The target is an AlpA family phage regulatory protein from Xanthomonas, or possibly one domain of it. The binding site centers on a helical stretch where acidic and aromatic side chains surround small alanines, with loops on either side. The binder is a 122-residue nanobody, numbered sequentially, and every mutation below is made in it.

Target sequence: MTNNDPRASRLINSEATACLVGVALNTLAALVREGDFPAPIRLGPRATFYDRDAVRAWLDYQRDARGTVRRSPGRRSAA

Starting nanobody: QVQLVESGGGSVQAGGSLRLSCAASGSITGVYFMGWYRQAPGKQRELVAAILPFDITKYADFVKGRFTISRDNAKNTVYLQMNSLKPEDTAVYYCKAKEAPGYDIDDKDEYWGQGTQVTVSS

This is the structural model for those sequences.
Amino acid sequence: MTNNDPRASRLINSEATACLVGVALNTLAALVREGDFPAPIRLGPRATFYDRDAVRAWLDYQRDARGTVRRSPGRRSAA
Amino acid sequence: QVQLVESGGGSVQAGGSLRLSCAASGSITGVYFMGWYRQAPGKQRELVAAILPFDITKYADFVKGRFTISRDNAKNTVYLQMNSLKPEDTAVYYCKAKEAPGYDIDDKDEYWGQGTQVTVSS
């Protein structure tokens, strides 16, 4: 996907991914093993990365699956 | 400006099938999340199925095995094939899409369709 994103790298390492999700690294590893989490991108034996947008989409799914879904888009930002 | 247009709702008898479509109009080239939600009278809106980047599909426990979500990436259109419908599936079904905003923590690129009614009679 070529979105011409000028922001920071779309690939994030395992530590940053765990931080974004709010879990420990071993919990992240378990999520990946269960097949419920976006597949990692392995560039080498110790070079594991994740697509940030995929991780954010997974988080959005988890939030909505737990019944915290807003019906309208009118509460995007606290005003 | 993006609009979501749902179609395919209607009435069927229990055990029947329906196929819902949700097409994004406008220039959505960075959509990273599309999903179907439903709201029945007297109930909270709930996730039904979602399709994530790399065509990862997710389903709520209550619909797994009966419904199939799919996407036409070229058209930014998502489909929901609903088989073995039950009266409890009766609801308004909504489509949701999100564009990839990068570091922006606001959800201002979240879009919802108008909803399509699905009615399953016994």

All structures and binding outcomes here come from prediction, and none has been measured.

## Round 1: Phe33→Tyr

Phe33→Tyr leaves predicted binding unchanged relative to the starting design. In CDR1, either ring rests against the target's Ala57, Asp60 and Tyr61, although the pose shifts. The added hydroxyl finds no hydrogen-bond partner on the target, and Phe33 stays.

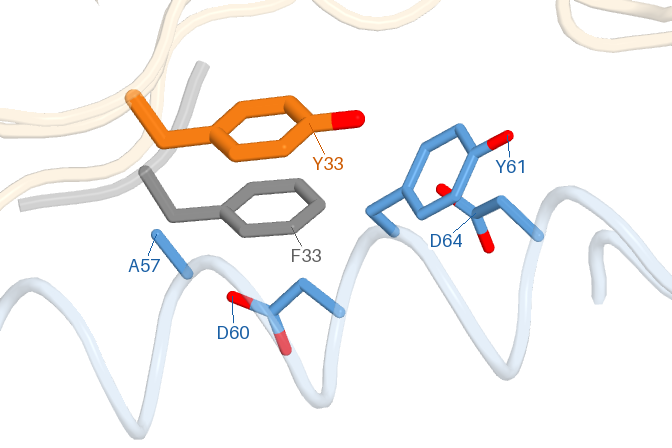
Phe33→Tyr beside the target's Ala57, Asp60, Tyr61 and Asp64, with the old side chain gray, the new one orange and target residues blue. Here and below, any dashes link polar atoms that lie close in one sampled model; the description keeps to bonds found in a majority of the models.

## Round 2: Leu52→Tyr

The Leu52→Tyr variant is predicted to bind far worse. Leucine at this CDR2 position lies against the target's Ala57 and Trp58, whereas tyrosine yields no reliable placement of the nanobody. A rigid ring may be too bulky so close to the helix, and the mutation is dropped.

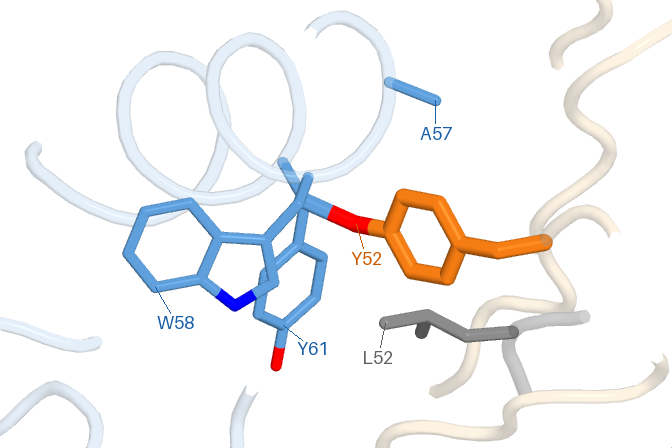
Leu52→Tyr with the target's Ala57, Trp58 and Tyr61.

## Round 3: Leu52→Met

In the model, Leu52→Met looks like an upgrade. Methionine keeps the contact with the target's Ala57 but gives up Trp58, and the binder's Pro53 leaves Ala57 as the pose shifts. These losses do not explain the gain, though an unbranched, flexible chain may fit more easily. Met52 is carried forward.

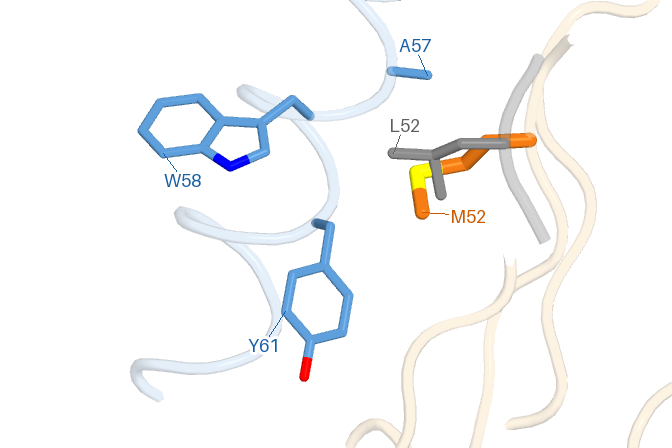
Leu52→Met with the target's Ala57, Trp58 and Tyr61.

## Round 4: Tyr32→Trp

The Tyr32→Trp variant looks like a far worse binder in prediction than the best design so far. Tyr32, in CDR1, lies along the target's Asp53, Arg56 and Ala57 and hydrogen-bonds to Asp60. Tryptophan, which gives no dependable pose, is larger and lacks the hydroxyl, so it probably cannot reproduce that fit. Tyr32 stays.

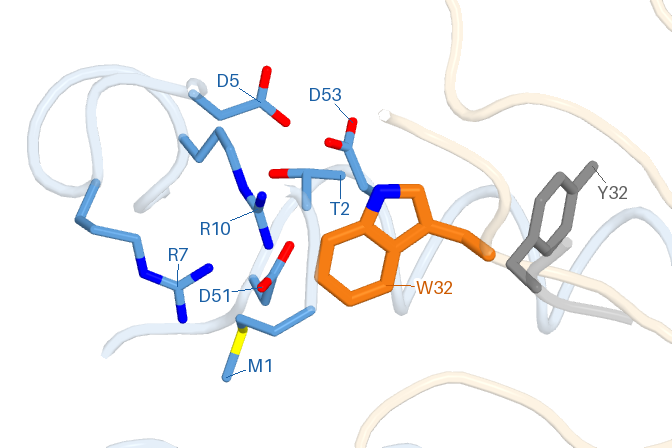
Tyr32→Trp with target residues including Arg7, Arg10, Asp51 and Asp53.

## Round 5: Lys96→Arg

Introduced into the best design so far, Lys96→Arg produces no net change in predicted binding. Both side chains form a salt bridge from CDR3 to the target's Asp64, suggesting that either positive group will serve. The pose shifts, costing the binder's Lys58 its hydrogen bond to the backbone of the target's Asp36. Lys96 is retained.

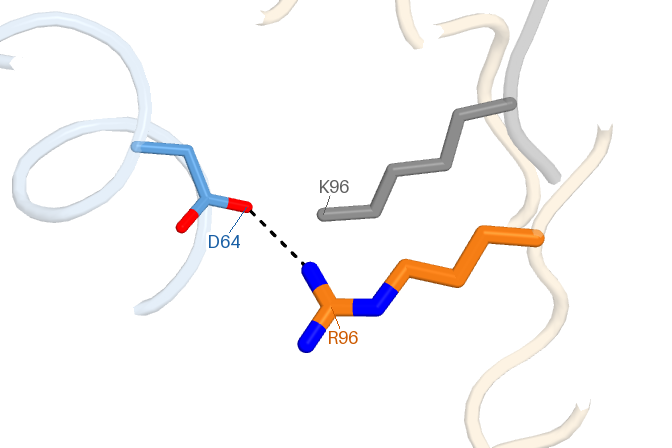
Lys96→Arg with the target's Asp64.

## Round 6: Pro53→Leu

Pro53→Leu is a large predicted regression. The CDR2 proline sits against the target's Asp53 and Ala54, and with leucine the complex has no convincing arrangement. Proline is compact and restrains the backbone, so its replacement may crowd the helix or loosen the loop. The mutation is discarded.

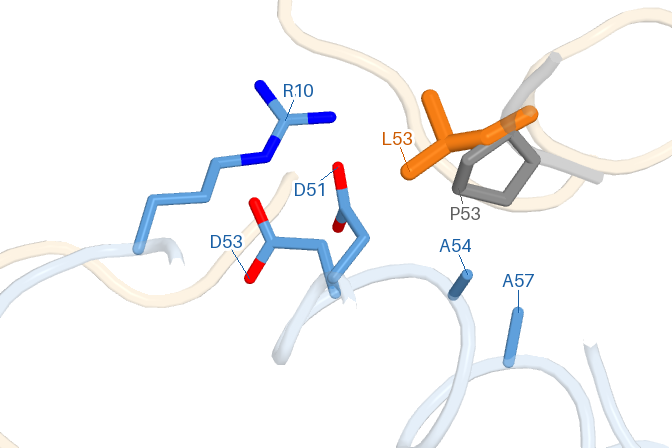
Pro53→Leu with the target's Arg10, Asp51, Asp53, Ala54 and Ala57.

## Round 7: Tyr32→Lys, Met52→Trp and Gly102→Tyr

With Tyr32→Lys, Met52→Trp and Gly102→Tyr together, predicted binding weakens sharply. No trustworthy pose emerges. The variant removes the tyrosine that bonds to the target's Asp60, puts a large ring where methionine met the target's Ala57, and replaces a CDR3 glycine that had no steady contact. The blame cannot be apportioned, and none is kept.

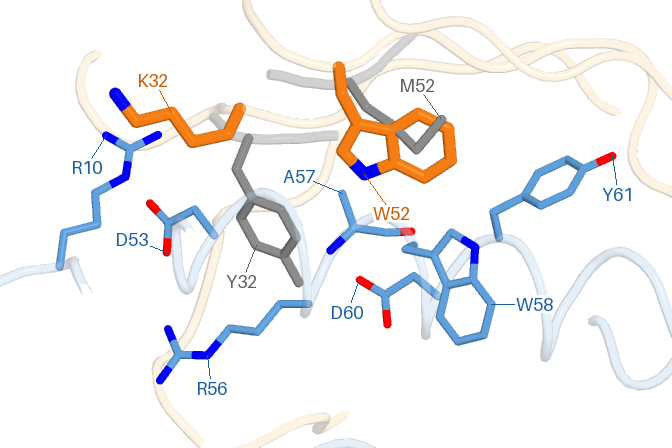
Tyr32→Lys and Met52→Trp laid onto the earlier pose, with target residues including Asp53, Ala57, Trp58 and Asp60.

## Round 8: Tyr32→Ile

The Tyr32→Ile variant is expected to bind the target worse. Isoleucine reaches only the target's Asp53, losing Arg56, Ala57 and the hydrogen bond to Asp60, while the binder's Pro53 slips off Asp53 in the shifted pose. Since tryptophan also fared badly, this position seems to need tyrosine's particular shape and hydroxyl. Tyr32 remains.

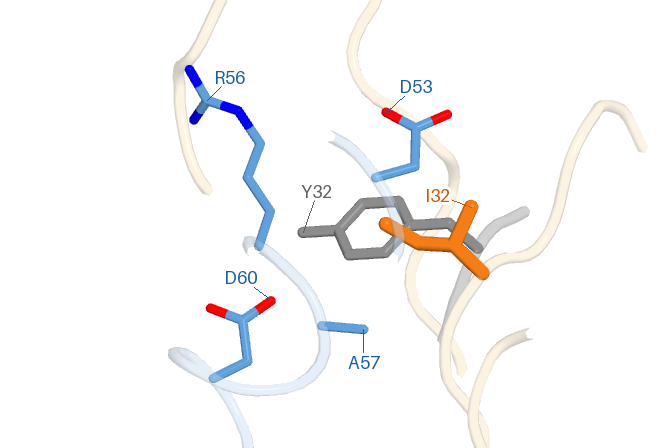
Tyr32→Ile with the target's Asp53, Arg56, Ala57 and Asp60.

## Round 9: Met52→Leu, Lys58→Ile and Lys98→Tyr

Modelled together, Met52→Leu, Lys58→Ile and Lys98→Tyr look like a severe downgrade. The nanobody can no longer be placed with confidence. Besides undoing the earlier gain at position 52, the set removes salt bridges from Lys58 to the target's Asp36 and from Lys98 to its Asp60. This does not show that either bridge is essential, but the set is rejected.

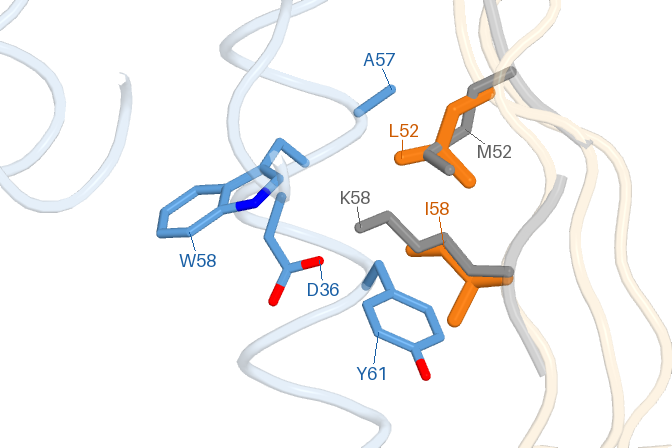
Lys58→Ile and Met52→Leu laid onto the earlier pose, with the target's Asp36, Ala57, Trp58 and Tyr61.

## Round 10: Tyr59→Phe

The Tyr59→Phe variant looks neither better nor worse in prediction than the best design so far. Tyr59, in CDR2, makes a backbone hydrogen bond with the target's Tyr61, which phenylalanine only grazes. The pose shifts, and the binder's Lys58 loses its hydrogen bond to the target's Asp36 backbone. Neither bond appears decisive, and the mutation is not adopted.

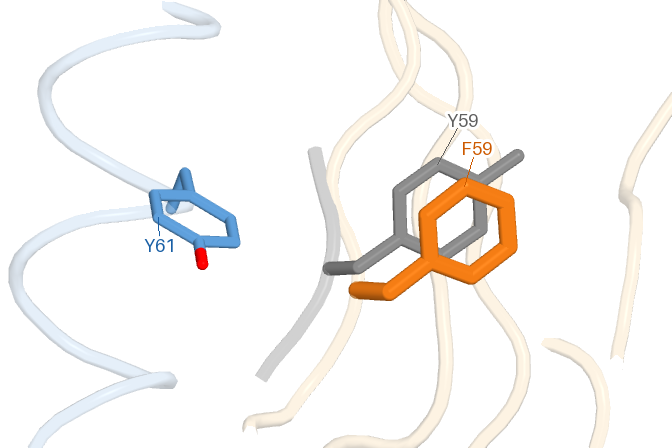
Tyr59→Phe with the target's Tyr61.

## Round 11: Ile56→Phe, Tyr59→Asn and Tyr103→Asp

Introduced together, Ile56→Phe, Tyr59→Asn and Tyr103→Asp produce a gain in predicted binding. Ile56 had no steady contact, but phenylalanine reaches from CDR2 to the target's Phe37, Pro38 and Trp58, a nonpolar patch well suited to a ring. Asn59 keeps the backbone bond with the target's Tyr61, and CDR3 position 103 has no steady contact before or after.

As the pose shifts, the binder's Ala50 and Met52 meet the target's Tyr61, while Pro53 leaves the target's Asp53 and Lys58 loses its bond to the Asp36 backbone. The new aromatic packing is a plausible cause of the gain, although no variant isolates it. All three mutations are carried forward.

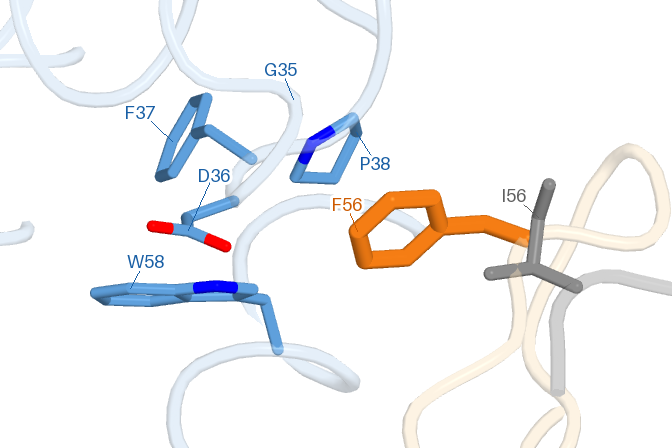
Ile56→Phe with the target's Gly35, Asp36, Phe37, Pro38 and Trp58.

## Round 12: Met52→Phe

Met52→Phe is a steep predicted regression from the best design so far. The ring adds the target's Pro38 and Trp58 to methionine's partners, Ala57 and Tyr61. However, the pose shifts, the binder's Phe56 loses the target's Trp58, and Pro101 loses the target's Arg56. The ring seems to make its contacts at the expense of others, so Met52 stays.

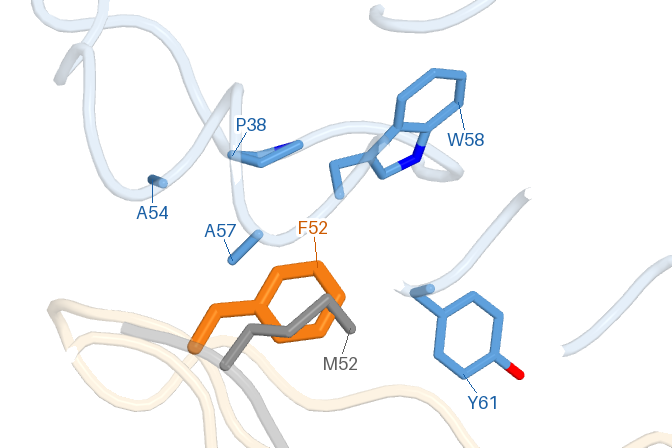
Met52→Phe with the target's Pro38, Ala54, Ala57, Trp58 and Tyr61.

## Round 13: Lys58→Met

With Lys58→Met, predicted binding improves. This CDR2 position gives up its salt bridge to the target's Asp36 but still lies against Tyr61, and the shifted pose adds a backbone hydrogen bond between the binder's Ala60 and that tyrosine. An uncharged chain may suit the aromatic neighbor better, and exposed salt bridges often contribute little because water competes for both charges. Met58 is carried forward.

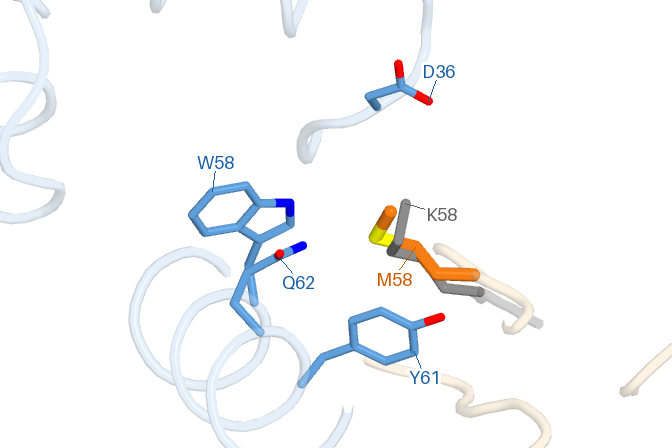
Lys58→Met with the target's Asp36, Trp58, Tyr61 and Gln62.

## Round 14: Met52→Phe

The Met52→Phe variant, now built with Met58 present, is predicted to bind far worse. Where methionine rested on the target's Ala57 and Tyr61, phenylalanine this time gives no credible pose. The repeated result strengthens the inference that a ring does not fit here, and Met52 is retained.

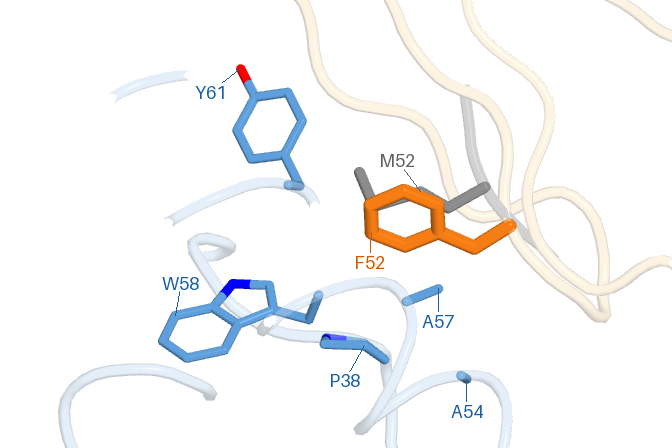
Met52→Phe in the Met58 design, with the target's Pro38, Ala54, Ala57, Trp58 and Tyr61.

## Round 15: Lys98→Phe

By computation, Lys98→Phe looks like an even trade. The CDR3 side chain still touches the target's Asp60 but loses the salt bridge, and the binder's Phe56 leaves the target's Trp58. In possible compensation, the binder's Asp104 and Ile105 make backbone hydrogen bonds with the target's Arg56, and Pro53 regains the target's Asp53. Lys98 stays.

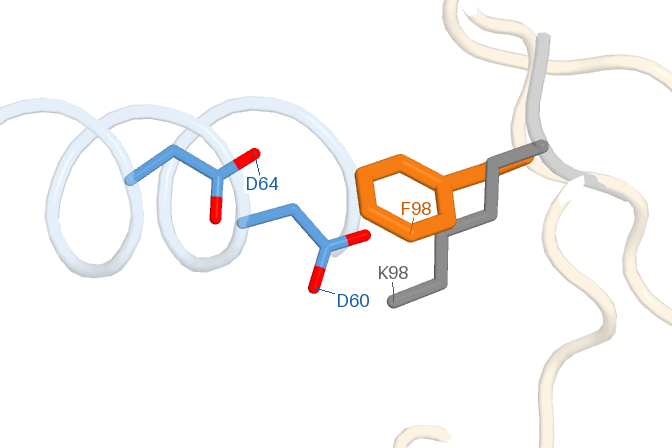
Lys98→Phe with the target's Asp60 and Asp64.

## Round 16: Phe33→Tyr, Pro53→Val and Lys98→Phe

The variant combining Phe33→Tyr, Pro53→Val and Lys98→Phe looks like a worse binder in prediction. On the target, Asp60 loses its contact with binder position 33 and its bridge to position 98, though it gains a bridge to Lys108. Val53 touches the target's Asp53 as well as Ala54, Ile105 meets the target's Arg56, and Phe56 leaves the target's Trp58.

Tyr33 and Phe98 were each neutral alone, which casts suspicion on losing the proline, but the combination could equally be responsible. None is kept.

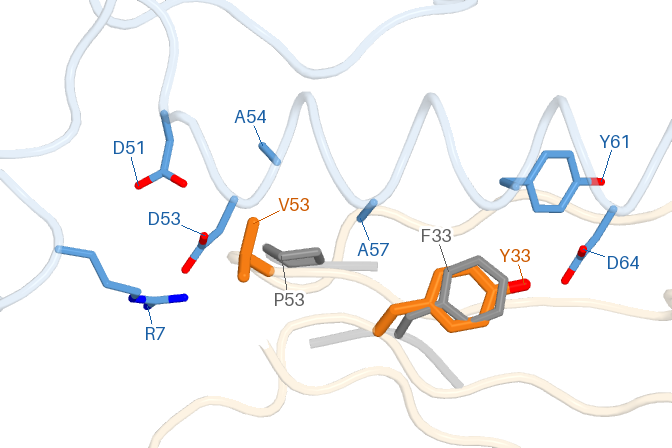
Phe33→Tyr and Pro53→Val with target residues including Asp53, Ala54, Ala57 and Tyr61.

## Round 17: Asn59→Gly

Introduced into the best design so far, Asn59→Gly produces no net change in expected binding. Glycine preserves the backbone hydrogen bond with the target's Tyr61, although the binder's neighboring Ala60 loses its own. The side chain here appears to matter little, and Asn59 stays.

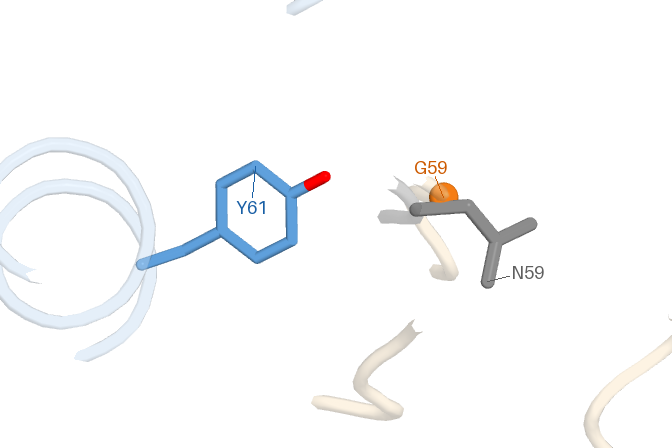
Asn59→Gly with the target's Tyr61.

## Round 18: Phe54→Arg

Phe54→Arg shows no predicted change from the best design so far. Arginine in CDR2 keeps the contact with the target's Asp51 and adds Ile41, while the shifted pose returns the binder's Pro53 to the target's Asp53. No salt bridge forms with Asp51, which may be why the charge brings no benefit. Phe54 is retained.

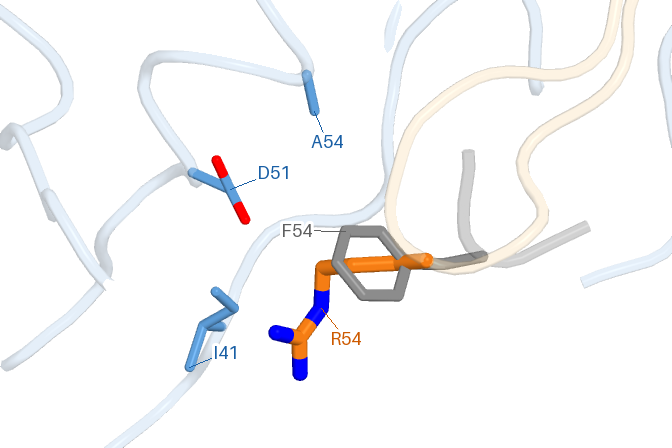
Phe54→Arg with the target's Ile41, Asp51 and Ala54.

## What the target asks of a binder

The best design overall comes from round 13 and carries Leu52→Met, Ile56→Phe, Lys58→Met, Tyr59→Asn and Tyr103→Asp. It is predicted to bind far better than the starting nanobody, with moderate confidence in the modelled interface.

Final nanobody: QVQLVESGGGSVQAGGSLRLSCAASGSITGVYFMGWYRQAPGKQRELVAAIMPFDFTMNADFVKGRFTISRDNAKNTVYLQMNSLKPEDTAVYYCKAKEAPGDDIDDKDEYWGQGTQVTVSS

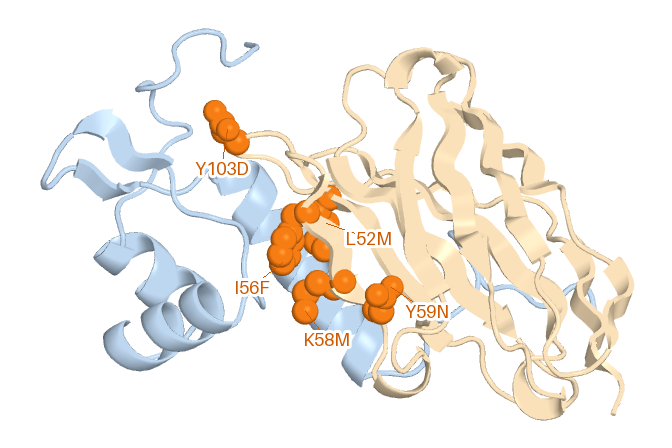
The final complex, with the target pale blue, the binder pale orange and side chains that differ from the start as orange spheres.

The predictions favor a nonpolar surface around the target's Ala57, Trp58 and Tyr61. In the binder, that means flexible methionines at 52 and 58, a phenylalanine or tyrosine at 33, and probably a ring at 56 extending to the target's Phe37 and Pro38. Framework residues complete the surface, with Leu47 against the target's Tyr61 and Ala65, and Trp112 against its Val69.

They also favor polar partners for the helix's acidic residues. The binder's Tyr32 bonds to the target's Asp60, while Tyr37 and a positive side chain at 96 engage the target's Asp64. The binder's Asp103 pairs with the target's Arg52 in the final model, though its contribution is untested. Binder positions 54, 59 and 98 tolerate the single substitutions tried.

The changes to avoid, according to the predictions, are an aromatic ring at binder position 52 and replacement of Tyr32 or Pro53. On this target, a good fit against the helix appears to count for more than extra bulk or the preservation of every salt bridge.